# A nanobody interface with 7,8-dihydroneopterin aldolase

The target is 7,8-dihydroneopterin aldolase from an unclassified member of Candidatus Peregrinibacteria: MDTIHIEDLMLSTCIGITDEERSKPQTVKISVWLRTDISKAAKTDDINDTIDYAEVAKQIQILGKQERKTIERFAEDISQMILQKFDTNDVSVSVRKYCLEETDSVAITIHRSLTS

The starting binder is a nanobody of 126 residues: QVQLVESGGGLVQAGDSLRLSCAASGRDSSIKAAGWFRQALGKEREFVAVISINRPYTYYTDSVKGRFTISRDNAKNTVYLQMNSLKPEDTAVYYCARSTSRNFSSLTVSEQYPYWGQGTQVTVSS

Modelled complex:
Amino acid sequence: MDTIHIEDLMLSTCIGITDEERSKPQTVKISVWLRTDISKAAKTDDINDTIDYAEVAKQIQILGKQERKTIERFAEDISQMILQKFDTNDVSVSVRKYCLEETDSVAITIHRSLTS
Amino acid sequence: QVQLVESGGGLVQAGDSLRLSCAASGRDSSIKAAGWFRQALGKEREFVAVISINRPYTYYTDSVKGRFTISRDNAKNTVYLQMNSLKPEDTAVYYCARSTSRNFSSLTVSEQYPYWGQGTQVTVSS
């Protein structure tokens, strides 16, 4: 199945377990894999026949204005927003956070689909 | 060719309810969403509500949220607008529309809808 891939969308969001950590925005990286048929847009060259990845990125940035404690919750919210607002039944979302000195980053990657 | 036919408009008093229906004749498998717009006398056409055909997405303009409910019956190829607690400012011609866009958050703009009904008048007297 065809895939639209958004790699490492950078955004600033208030996220963390403690109130102190959430008081200052952190940069996170968001990756998204949208599994959907894009063969019609390949023929028509019409944005309405595909999923507009710029609009997906915009909606993720809007979601990022909310506070959250966990990257798991942010990934879940992103996946549910995509499945609701865009014509795809299968999405993977990765949220990467740079919060531990002992490692480069921590990330969650989730997979969500609508069953018929 | 898809044709849309609205029904259910009329004259009612403030506080009353009405249910609008929009039946589609013909088929276009590329249709992904249905919407309602309205146009009051002397004003531009404005977005009211949208529903996706095959997923759980609905969205409403702020002035009708909590009072209006958009719904669909895919077997009948029909979309409904339940309008409760009607106010005089809801007076308008109501148009149903259908869109082929796969990007549902952009469907508050009338230019995203290639198919339109002829409209039905709703008049709410005080």

Nothing here has been assayed; all structures and effects on binding are model predictions. Numbering runs sequentially along each chain and follows no antibody scheme.

The target site comprises a helix end (L83 to K85), the following loop (F86 to N89), and a neighbouring surface that includes T36, D37 and the stretch from I47 to E55. All three of the binder's complementarity-determining regions (CDRs) reach it. Each trial alters the best design so far, called the parent.

## Around target D87 and the helix end

Trial 1 makes the change R102Y in CDR3. The arginine forms a salt bridge with target D87 and hydrogen bonds to target T36 and the backbone of D37, D49 and D87. Predicted affinity is lower than the parent's. Tyrosine still lies against the site and keeps a backbone bond to D87, but probably cannot replace the charge and multiple donors of a guanidinium group.

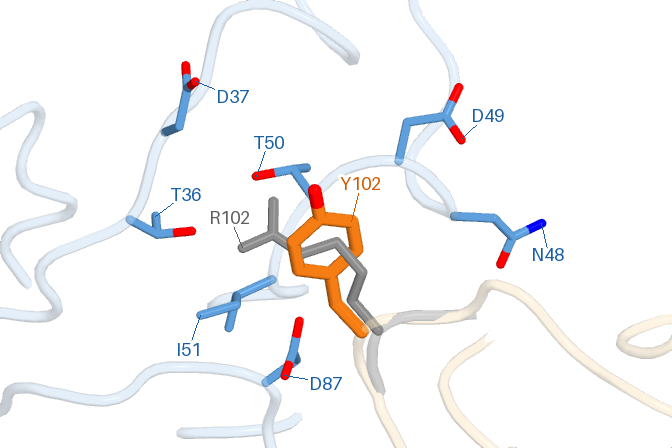
R102Y beside target T36, D37, D49, T50 and D87, with the old side chain gray, the new one orange and target residues blue. Here and below, any dashes link polar atoms that lie close in one sampled model; the text follows the consensus of the predictions, so the two can differ.

Trial 2 introduces Y57N in CDR2, where the tyrosine rests on target Q84 and K85. In the model, the variant looks like a much worse binder than the parent. Asparagine bonds to the Q84 backbone but leaves K85, and binder K32 loses its salt bridge to target D87. A small amide seems a poor substitute for the broad ring.

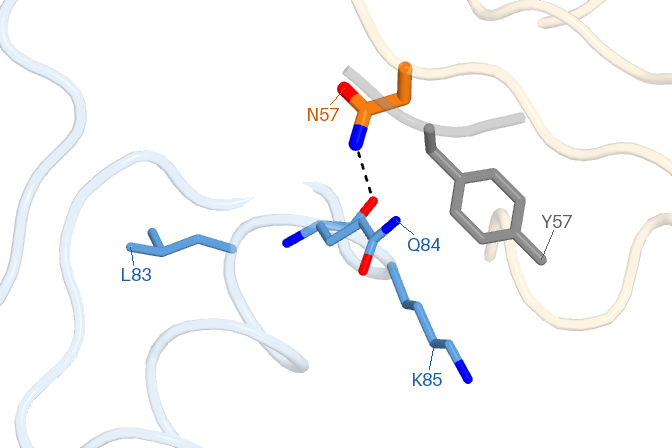
Y57N beside target L83, Q84 and K85.

Trial 3, K32Q, replaces the CDR1 lysine that pairs with target D87. The computed verdict is a loss. Glutamine only grazes D87, which suggests that the lysine's reach and positive charge are useful here.

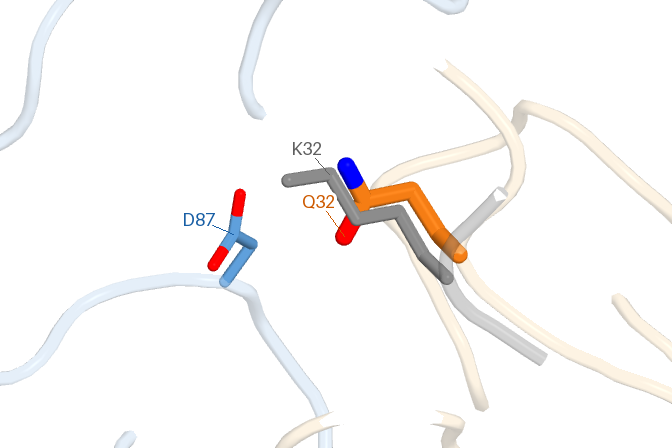
K32Q beside target D87.

Trial 4, R102A, shortens the arginine that links target T36, D49 and D87 to a methyl group. The change is expected to weaken the complex greatly. No reliable binding arrangement emerges, plausibly because alanine gives up both the polar network and the packing that tyrosine retains.

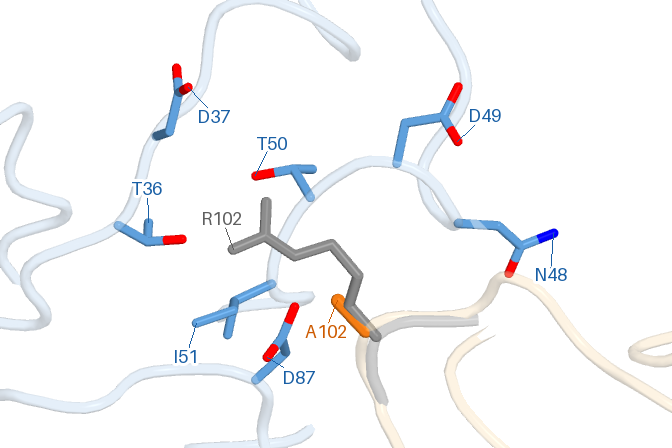
R102A with target T36, D37, D49, T50 and D87.

Trial 5, Y57E, puts an acid in place of the ring lying on target Q84 and K85. Predicted affinity falls far below the parent's. The model cannot place the binder with confidence, so any attraction to K85 apparently fails to compensate for the ring.

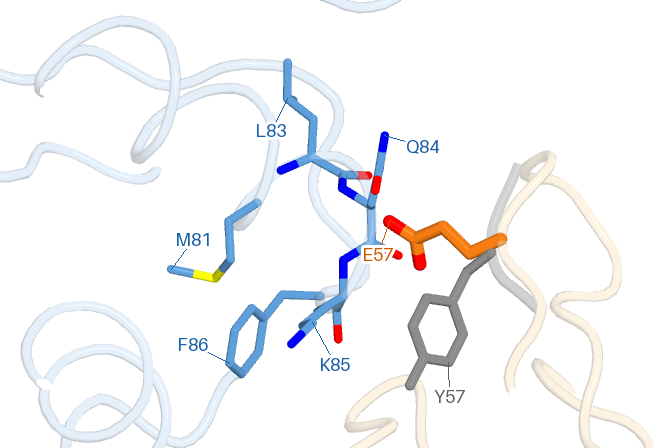
Y57E laid onto the parent's pose, near target L83, Q84, K85 and F86.

## The CDR3 flanks at target E55 and N48

Trial 6 makes the change S106T at a CDR3 position with no persistent target contact. The modelled variant looks like a better binder and becomes the parent. Threonine rests against target E55, and binder N54 gains a hydrogen bond to target D87. The added methyl group probably supplies some packing while preserving the hydroxyl.

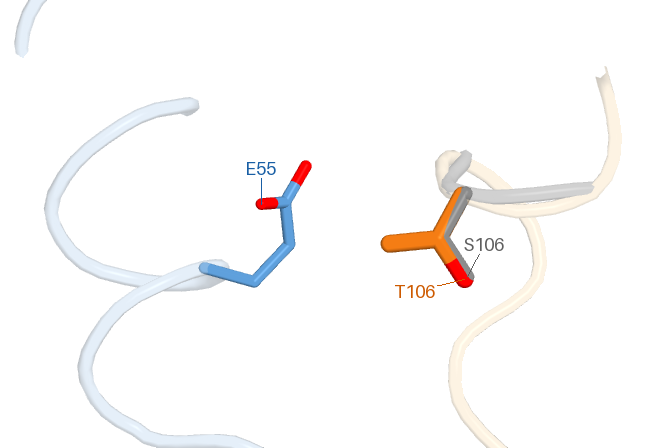
S106T beside target E55.

Trial 7 combines S52A in CDR2 with Q112K in CDR3. The serine has no lasting contact with the target, and the glutamine only brushes target N48. The prediction is a gain, and both changes are carried forward. Binder K112 hydrogen bonds to N48, while A52 remains without a stable partner. The new bond is a plausible cause, but alanine could also influence the shape of CDR2, and this trial cannot separate the two.

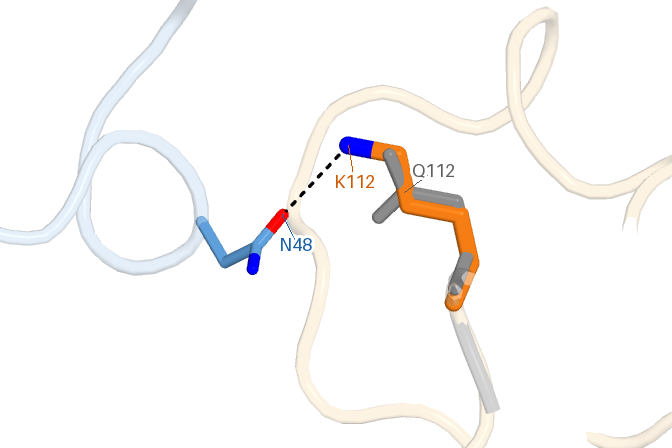
Q112K beside target N48.

## CDR2 and CDR3 along target Q84 to D87

Trial 8, Y57V, exchanges the ring on target Q84 and K85 for a small, branched hydrocarbon. A much weaker complex is expected. Valine reaches Q84 alone, and the salt bridge between binder K32 and target D87 again disappears. Hydrophobic character without the ring's size appears insufficient.

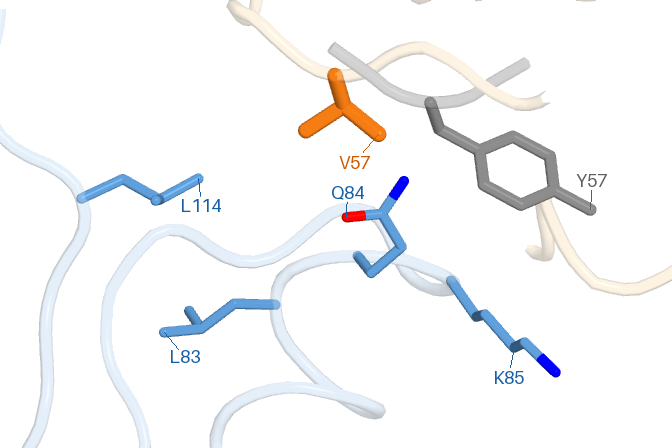
Y57V with target L83, Q84, K85 and L114.

Trial 9, Y57R, offers a long, positive side chain where tyrosine meets target Q84 and K85. Computed affinity is far lower than the parent's. The binder's placement becomes uncertain. Repulsion from K85 may contribute, but glutamate also fares badly, so loss of the ring is the simpler explanation.

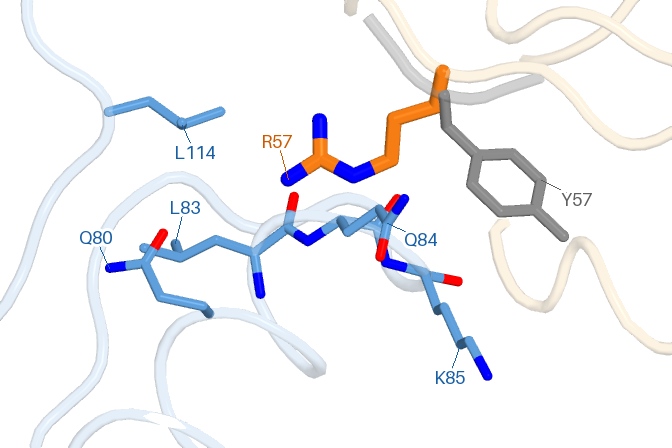
Y57R laid onto the parent's pose, near target Q80, L83, Q84, K85 and L114.

Trial 10 pairs R102L with S105D. The arginine holds its network around target D87, while the serine hydrogen bonds to target E55 and touches K85. The variant is predicted to be a much poorer binder. It has no dependable pose from which to read contacts. Earlier trials suggest that losing the arginine is costly, and aspartate may repel E55, but their shares are unresolved.

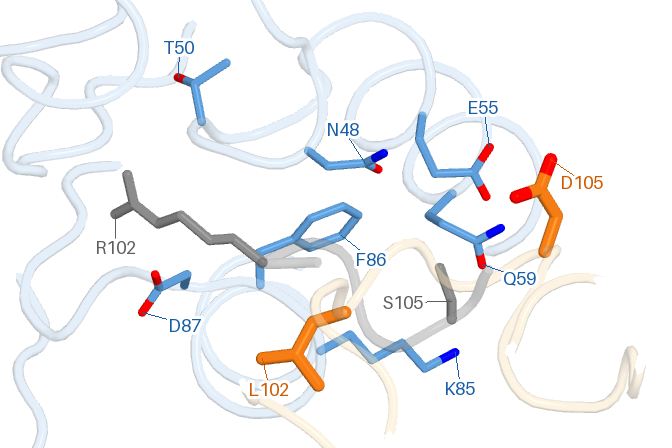
R102L and S105D with target N48, T50, E55, K85 and D87.

Trial 11 combines T100G and F104D in CDR3. The threonine skims target N48, whereas the phenylalanine lies against target K85, F86 and D87 and shares a backbone hydrogen bond with K85. The computed result is a large loss. The model settles on no convincing complex. Replacing a ring with an acid near D87 is probably unfavourable, and glycine may loosen the loop, although neither change is tested alone.

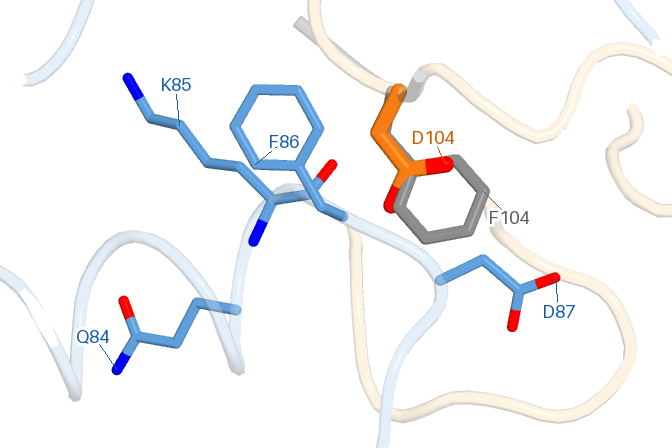
F104D with target Q84, K85, F86 and D87.

Trial 12, Y57Q, substitutes a flexible amide for the tyrosine on target Q84 and K85. This is expected to weaken the complex severely. Glutamine bonds to the backbone of target L83 and touches Q84 and L114, while binder T58 and Y59 gain contacts. However, binder K32 separates from target D87, as it does with asparagine and valine at position 57. The ring may therefore help to position the binder as well as covering the helix end.

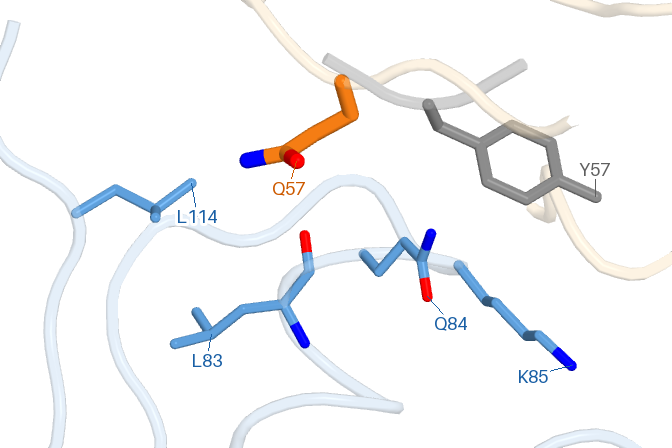
Y57Q with target L83, Q84, K85 and L114.

## CDR3 across target I47 to Q59

Trial 13, K112T, removes the lysine that hydrogen bonds to target N48. Predicted affinity is lower than the parent's. Threonine makes no sustained contact, probably because it is too short. Since binder A52 is unchanged, the result supports a contribution from the lysine itself.

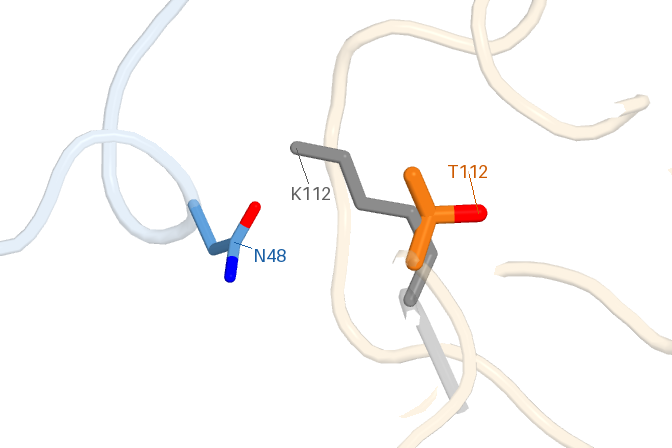
K112T near target N48.

Trial 14, S105P, replaces the serine that bonds to target E55 and touches K85. The variant looks like a better binder in the model and becomes the parent. Proline gives up the hydrogen bond and nestles among target E55, Q59, K85 and F86. Its nonpolar ring probably fills this space more fully and may also stiffen CDR3.

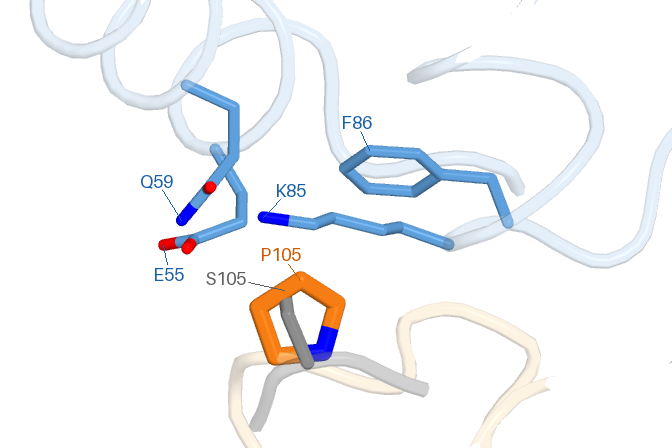
S105P among target E55, Q59, K85 and F86.

Trial 15 introduces N103H. The asparagine hydrogen bonds to the backbone of target I47, T50 and D52 and sits against I51, D52 and F86. The predicted verdict is a large loss. Histidine preserves that packing but keeps only the bond to T50, and neighbouring binder residues lose contacts with target N48 and E55. The compact amide seems to match this backbone in a way that the bulkier imidazole cannot.

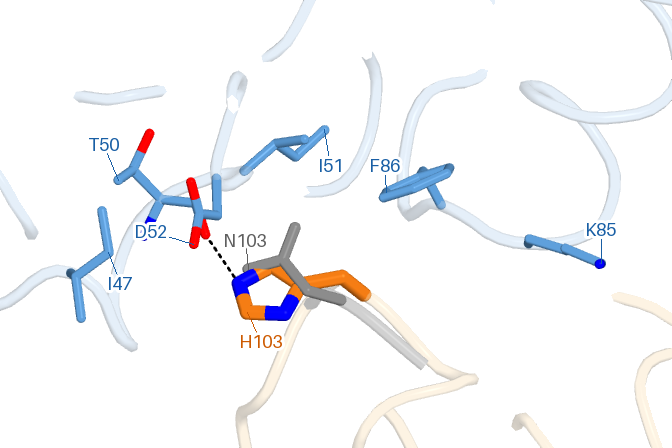
N103H with target I47, T50, I51, D52 and F86.

## CDR1 at target K40 and CDR2 at the target loop

Trial 16, S30D, changes a CDR1 serine that scarcely reaches target K40. The strength of the complex is expected to stay about the same, and the parent is retained. Aspartate does form a salt bridge with K40. The contacts do not explain the lack of benefit, although the cost of taking both charges partly out of water could offset their attraction.

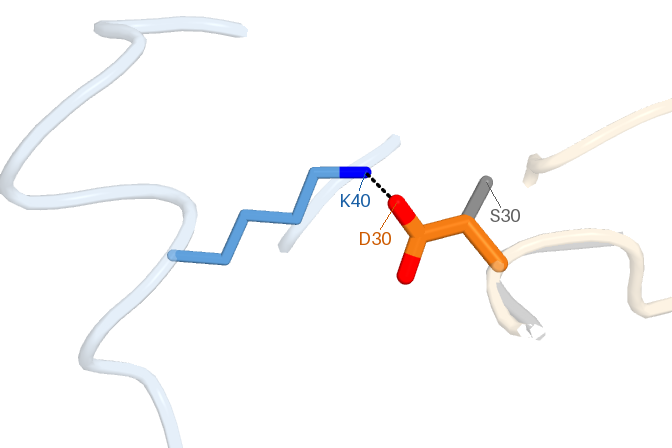
S30D beside target K40.

Trial 17 makes the change R55M in CDR2. The arginine pairs with target D87 and hydrogen bonds to target N89 and the backbone of L83, F86 and T88. Modelled affinity is far lower than the parent's. Methionine touches target Q84 and L114, and the binder shifts, with its R102 leaving target T36 and bonding to the L83 and F86 backbone. This movement suggests that the helix end favours a hydrogen bond donor, which the methionine side chain lacks.

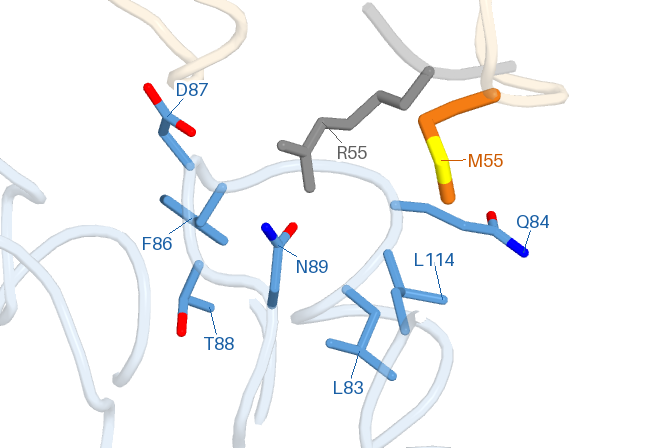
R55M with target L83, Q84, F86, D87, T88, N89 and L114.

## The interface as a whole

The best design carries S52A, S105P, S106T and Q112K. It is predicted to bind far better than the starting nanobody, and its interface is modelled with confidence.

Its sequence is: QVQLVESGGGLVQAGDSLRLSCAASGRDSSIKAAGWFRQALGKEREFVAVIAINRPYTYYTDSVKGRFTISRDNAKNTVYLQMNSLKPEDTAVYYCARSTSRNFPTLTVSEKYPYWGQGTQVTVSS

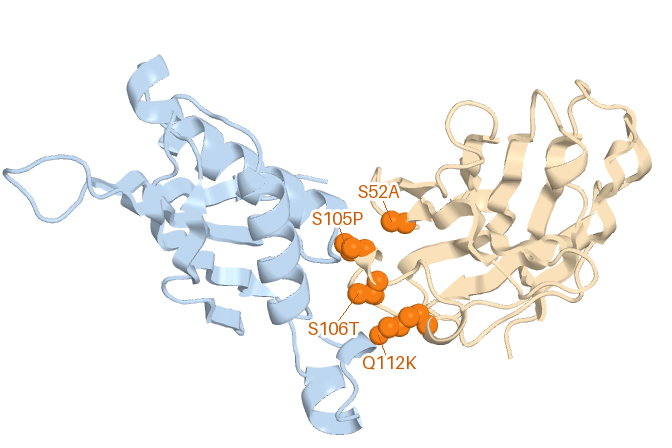
The final complex, with the target pale blue, the binder pale orange and side chains that differ from the start as orange spheres.

The predictions favour a binder that surrounds target D87 with positive charge from K32, R55 and R102, with both arginines also donating hydrogen bonds to the target backbone. They favour tyrosine at binder position 57, across target Q84 and K85, and a compact asparagine at binder position 103. Binder F104 probably belongs to this core too, although it is changed only in combination.

The predicted gains lie around that core, with proline at binder position 105, threonine at 106 and a long donor such as lysine at 112, while the contribution of A52 remains unknown. An extra salt bridge to target K40 brings no evident advantage. The changes to avoid are those that neutralise the basic residues around target D87, replace binder N103 with a bulkier ring, or trade binder Y57 for a nonaromatic side chain, even when the replacement makes new contacts.